The starting design was a 123-residue nanobody (VHH) set against a largely helical face of its target, a Phage-Barnase-EndoU-ColicinE5/D-RelE like nuclease 3 domain-containing protein from Bacteria candidate phyla. All structures and binding outcomes described here were computed, and none was measured in an assay.

Target sequence: MINHDQQEYEQTKQLAINFFENNKEIKSLCFGNIRLNNHGLFHLIFKNKNCKRDLKNQIKRFQLLQYIKPVLKNMKYYQEYLEKIENIRVKNHGLIDFRHKIVKYWAFIAVINDRIRIKIILKKIGNGEIFFWSIIPYWKTKHYKDIRFISLHKGDLNED

Starting nanobody sequence: QVQLVETGGGLVQAGGSLRLSCAASGSTSSINAMGWFRQAPGKEREFVATIYRVSGSTYYADSVKGRFTISRDNGKNMVYLQMHSLKPEDTAIYYCAAARGLDLFRPRYYDYWGQGTQVTVSS

This is the structural model for those sequences.
Amino acid sequence: MINHDQQEYEQTKQLAINFFENNKEIKSLCFGNIRLNNHGLFHLIFKNKNCKRDLKNQIKRFQLLQYIKPVLKNMKYYQEYLEKIENIRVKNHGLIDFRHKIVKYWAFIAVINDRIRIKIILKKIGNGEIFFWSIIPYWKTKHYKDIRFISLHKGDLNED
Amino acid sequence: QVQLVETGGGLVQAGGSLRLSCAASGSTSSINAMGWFRQAPGKEREFVATIYRVSGSTYYADSVKGRFTISRDNGKNMVYLQMHSLKPEDTAIYYCAAARGLDLFRPRYYDYWGQGTQVTVSS
């Protein structure tokens, strides 16, 4: 059991790393270009700096990366939006400082089939580029079920 | 519903090669991945290889990595398992399977199964 889980993890993690390396920029019908960078890659592994996701959770998120391009290429509208002020670590002349910046999140919710439903979350920090932040393997909401490429609804990004 | 039909099994000498094929028919657009499992006499069914429908990414059991290659023909709903450097311990019934979900390494997560094809590797 443990050996099989570790083998699955190493293979799927390497494919995720290769995906990010080979797709540093991807197309979005809604936003144009989206960055795939270490923010998103590390967020698939860590929920936050102190909380590594379990291996099964990481594996599922890695497996869903295959849907990012077709979903973002074909979806004109996001379904959820959140902006908030976050305290962002910045370097200033070799010193570490913190700045309050507006951070924006957009969610695209897609039904792939009767077993796979995903939420793709894009993020922007201040005036920076929009980048991939997260993909959630299961998403549950009382506001809509089994809806594909839907119009905007009130968002709830706290389920990430 | 999805029907899966395996072909290509048989008897082969150790060190030899064999190619298995799986044809999928029916509601194939719902499939996320197709793969191969095997079951030796008296043993549990075990994962061999799988391929994702959208990305074409492949996954292998460590016992077959480097010797087996899974591939597909997108236009014909066909999946292949090319087996090289076969060993007597590869002797098993090989099953094609298809999954609609994500958990691709355990048999219980596959929704559709073929009848199986026998592969026998002699010493």

Residues are numbered sequentially along each chain, not by an antibody scheme. In CDR1, Ser30 and Asn32 hydrogen-bonded to target Asn113, Gln66 and Tyr67. CDR2 lay across target Gln11, Thr12, Leu15, Gln63, Gln66 and Tyr67, while framework Tyr60 and Asp62 reached target Gln11 and Gln7. CDR3 spanned the surface from target Glu8, past Lys60 and Leu64, to the segment from Asn113 to Arg115.

Round 1 tested R100V in CDR3, and the variant was predicted to associate less readily than the starting design. Arg100 had formed a salt bridge with target Asp114 and a backbone hydrogen bond to Asn113, although it lay near the like-charged Arg115. Valine removed both the attraction and the repulsion, but the complex could not be modelled reliably, leaving the cause unclear.

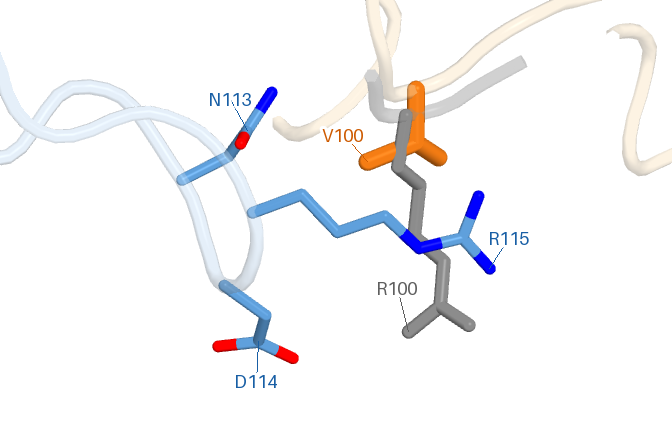
R100V beside target Asn113, Asp114 and Arg115, with the old side chain gray, the new one orange and target residues blue. Here and below, any dashes link polar atoms that lie close in one sampled model; the text follows the consensus of the predictions, so the two can differ.

Round 2 combined N32S in CDR1 with S57N in CDR2, and predicted binding stayed about level. The shorter Ser32 lost hydrogen bonds to target Gln66 and Tyr67, while Asn57 rested on target Leu15 as serine had. New hydrogen bonds from binder Thr58 and Tyr59 to target Gln11 and Thr12 may have offset the losses. The starting design remained the running best.

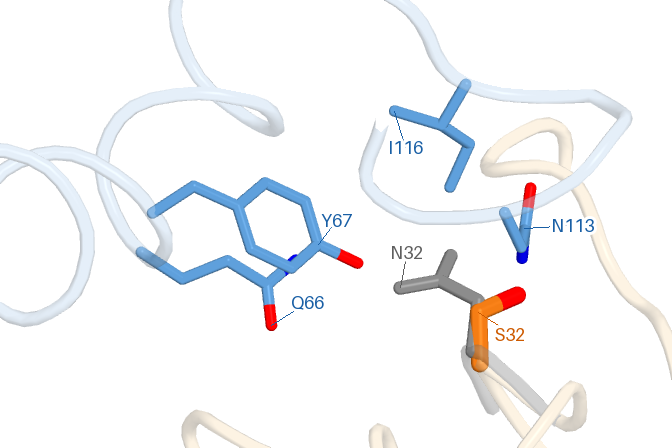
N32S with target Gln66, Tyr67, Asn113 and Ile116.

With D103N in round 3, the nanobody was expected to bind much like the running best. Asp103 in CDR3 had only grazed target Lys60, so its charge probably contributed little. Asn103 gained a backbone hydrogen bond to target Gln63, but binder Asn32 lost its bond to Gln66. The substitution was not kept.

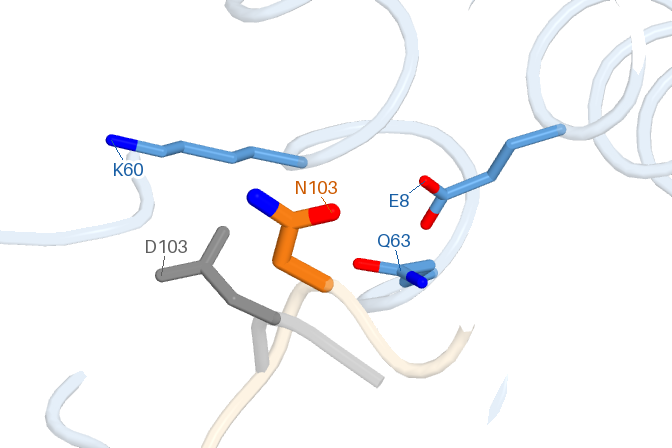
D103N with target Glu8, Lys60 and Gln63.

In round 4, calculations indicated that D111L strongly disfavored complex formation. Asp111 in CDR3 had formed a salt bridge with target Arg115, which the uncharged leucine could not replace. No dependable binding orientation emerged, suggesting that this ion pair helped anchor the loop.

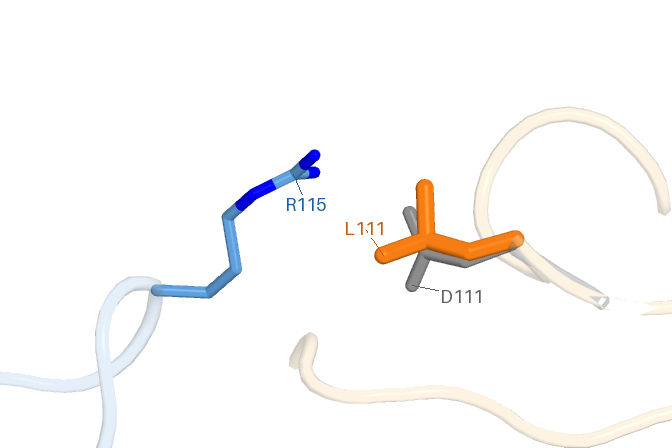
D111L, overlaid on the earlier pose, with target Arg115.

The round 5 variant, carrying L104H and R106F in CDR3, was predicted to fall far short of the running best. Leu104 had made only marginal contact with target Gln63, and Arg106 had sat near the like-charged Lys56. Despite removal of that possible repulsion, the variant could not be placed with confidence. Either substitution could have been responsible.

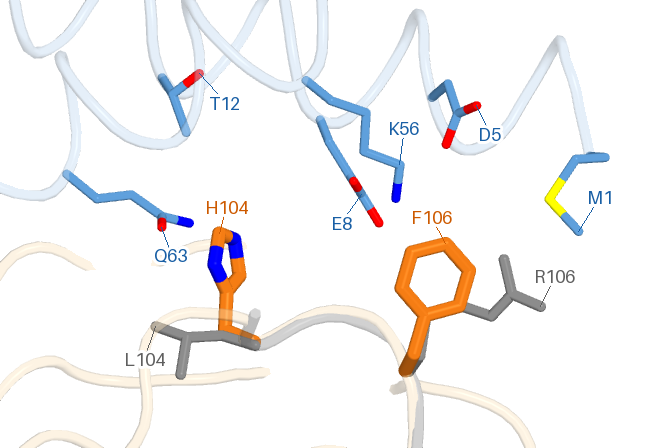
L104H and R106F, overlaid on the earlier pose, with target Asp5, Glu8, Lys56 and Gln63.

Round 6 paired Y59L in CDR2 with R100V, and the variant was predicted to associate more readily than the running best. Leu59 kept the tyrosine's contacts with target Gln11 and Thr12, while Leu15 was now met by binder Tyr52, which lost its hydrogen bond to Gln63. Val100 gave up the salt bridge to target Asp114 but lay against Asn113 and Arg115 without charge repulsion. The backbones of binder Val54 and Leu104 gained hydrogen bonds to target Gln66 and Glu8.

Because R100V alone had been unfavorable, its effect evidently depended on position 59, where the smaller leucine may have let the loops settle differently. Both substitutions were carried forward.

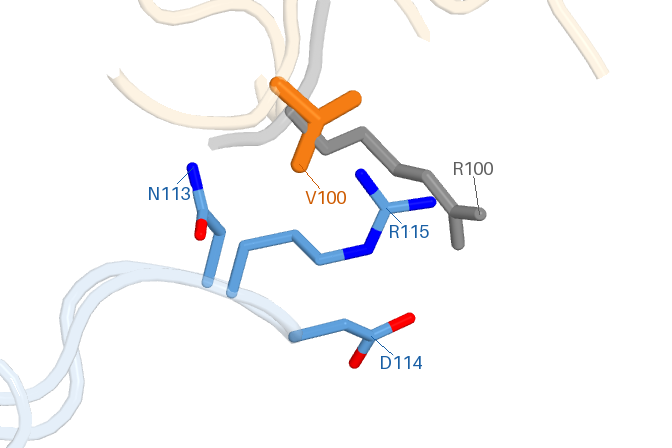
R100V in the Y59L variant, with target Asn113, Asp114 and Arg115.

Round 7 introduced G101I and F105D in CDR3, and predicted binding dropped sharply. Gly101 had skirted target Arg115 and Ile116, and Phe105 had rested on Gln7 and Glu8. No reliable complex was obtained. Isoleucine may have crowded the loop, and aspartate may have been repelled by target Glu8, but the two effects could not be separated.

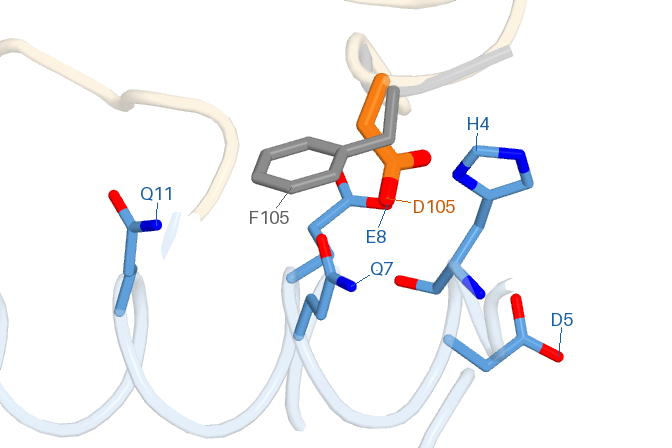
F105D, overlaid on the earlier pose, with target His4, Asp5, Gln7, Glu8 and Gln11.

With S57D in round 8, the nanobody was expected to bind more tightly. Aspartate lay against target Leu15 just as serine had and formed no salt bridge, so the contacts did not explain the gain. The variant became the running best.

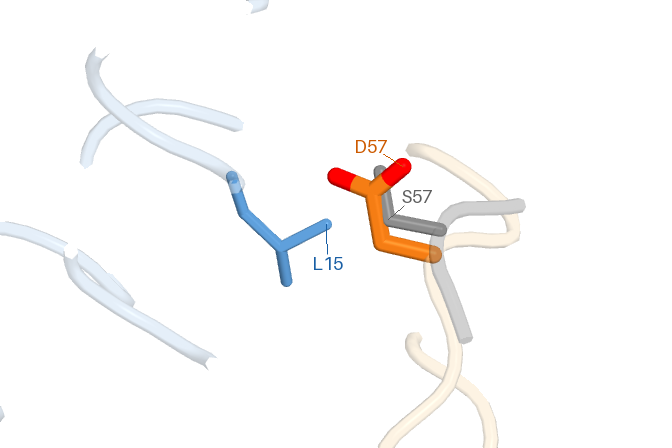
S57D with target Leu15.

In round 9, calculations indicated that S55T in CDR2 was roughly neutral toward complex formation. Thr55 leaned on target Gln66 and binder Leu59 reached Leu15, but the backbone hydrogen bonds from positions 54 and 55 to Gln66 were lost. Added packing apparently balanced lost hydrogen bonding, and Ser55 was retained.

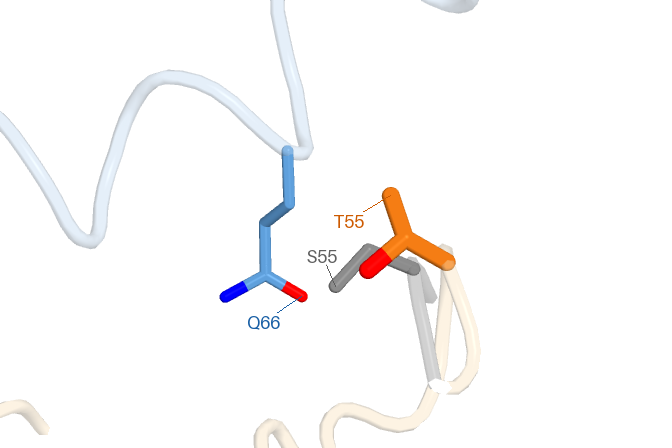
S55T with target Gln66.

The round 10 variant, S55G, was predicted to underperform the running best by a wide margin, and its placement was uncertain. Ser55 had bonded to target Gln66 through its backbone, which glycine could also do in principle. Since threonine was tolerated, a side chain here may have served mainly to restrain the CDR2 turn.

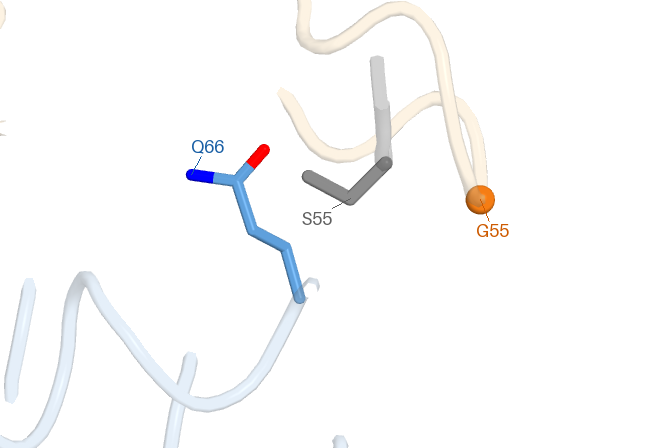
S55G with target Gln66.

Round 11 tested L104I, and the variant was predicted to associate more readily than the running best. Leucine had brushed target Glu8 and Gln63, and isoleucine brushed only Gln63. Elsewhere, binder Asp62 gained a hydrogen bond to target Gln7, Leu59 replaced Tyr52 on Leu15, and Phe105 shifted from Gln7 to Thr12. The benefit therefore seemed indirect, perhaps arising from the β-branched side chain shaping CDR3. Ile104 was kept.

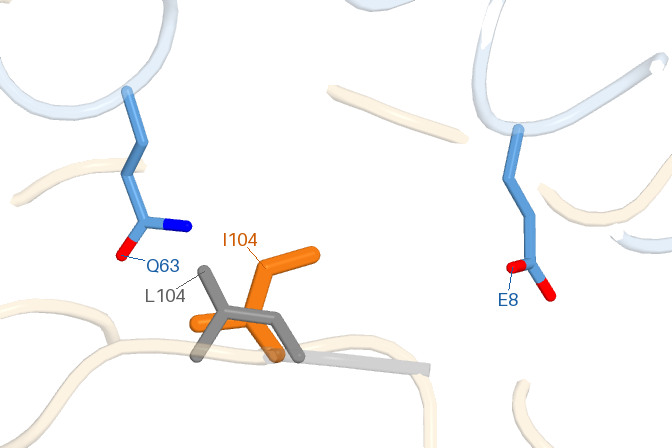
L104I with target Glu8 and Gln63.

Round 12 introduced G101E, and predicted binding fell steeply. Gly101 had lightly touched target Gln63, Arg115 and Ile116. Although glutamate might have paired with that arginine, no trustworthy complex resulted. Together with round 7, this suggested that the position lacked room for a large side chain or needed glycine's backbone freedom.

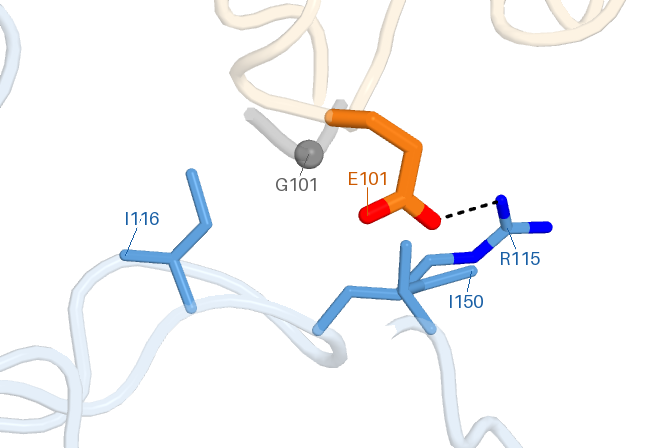
G101E with target Arg115, Ile116 and Ile150.

With F105P in round 13, the nanobody was expected to bind far more loosely. Phe105 had covered target Glu8 and Thr12, and the variant had no well-defined position on the target. Proline removed the broad aromatic surface and constrained the backbone, either of which could have unsettled CDR3.

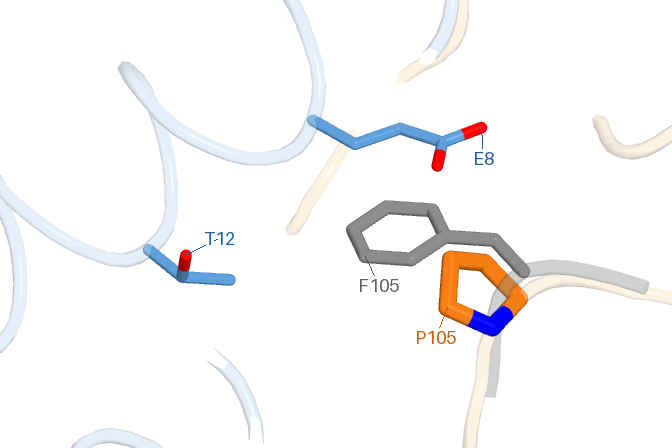
F105P, overlaid on the earlier pose, with target Glu8 and Thr12.

Round 14 restored two original residues with L59Y and V100R, which calculations indicated disfavored complex formation. Tyr59 touched the same target residues as leucine. Arg100 regained its salt bridge to target Asp114 but again approached Arg115. Binder Tyr52 and Ser55 gained hydrogen bonds to target Gln63 and Gln66, whereas Asn32 and Val54 lost theirs to Gln66. The result agreed with round 6, and the Leu59 and Val100 pair was retained.

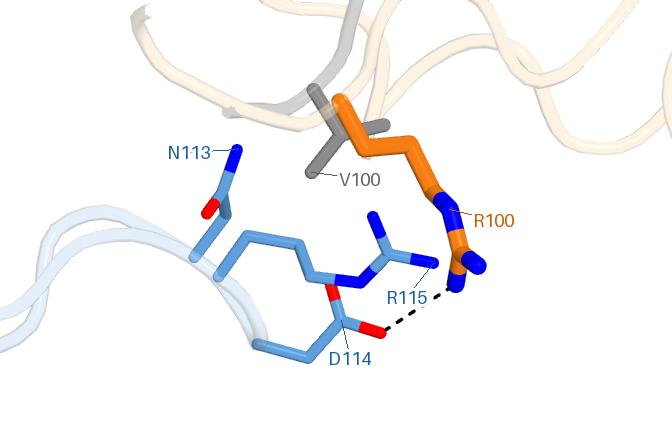
V100R with target Asn113, Asp114 and Arg115.

The round 15 variant, carrying Y52F in CDR2 and V100L, was predicted to outbind the running best. Phe52 kept its ring against target Gln63 and Gln66, shedding a hydroxyl that no longer bonded to the target. Leu100 preserved the backbone hydrogen bond to target Asn113 and the contact with Arg115. Binder Leu102 gained a backbone hydrogen bond to target Gln63, while Leu59 and Phe105 left Thr12. Both substitutions were kept, although neither could be credited individually.

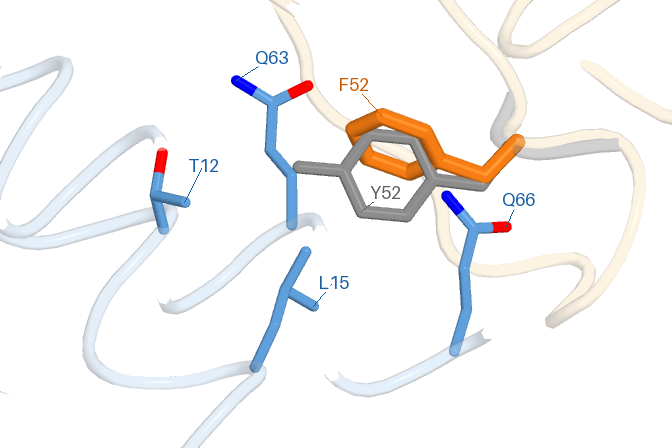
Y52F with target Thr12, Leu15, Gln63 and Gln66.

This variant was the best overall. It carried Y52F, S57D, Y59L, R100L and L104I, had a confidently modelled interface, and was predicted to bind far better than the starting design.

Final nanobody sequence: QVQLVETGGGLVQAGGSLRLSCAASGSTSSINAMGWFRQAPGKEREFVATIFRVSGDTLYADSVKGRFTISRDNGKNMVYLQMHSLKPEDTAIYYCAAALGLDIFRPRYYDYWGQGTQVTVSS

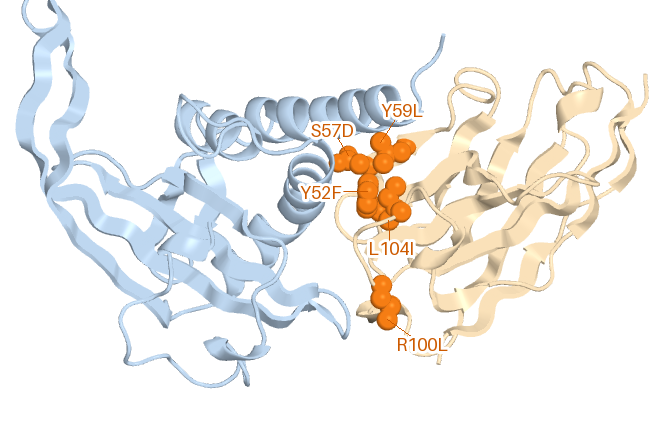
The final complex, with the target pale blue, the binder pale orange and the side chains that differ from the start as orange spheres.

For this target, the predictions favored a binder with nonpolar side chains on the helical face and a few well-placed charges. Phe52 covered target Gln63 and Gln66, Leu102 lay against Lys60, Leu64 and Ile116, and Phe105 rested on Glu8. Leucine at 59 was favored jointly with valine or leucine at 100, beside target Arg115. Binder Asp111 paired with that arginine, and Arg106 finished in salt bridges with target Asp5 and Glu8. Asn32 and the backbones of binder residues 30, 54, 55, 60, 100 and 102 supplied hydrogen bonds, as did Asp62.

The predictions also favored aspartate at 57, isoleucine at 104, glycine at 101 and serine or threonine at 55. They argued against removing the charge at 111, placing a large side chain at 101, using glycine at 55 or replacing the ring at 105 with proline. They likewise disfavored valine at 100 while tyrosine remained at 59.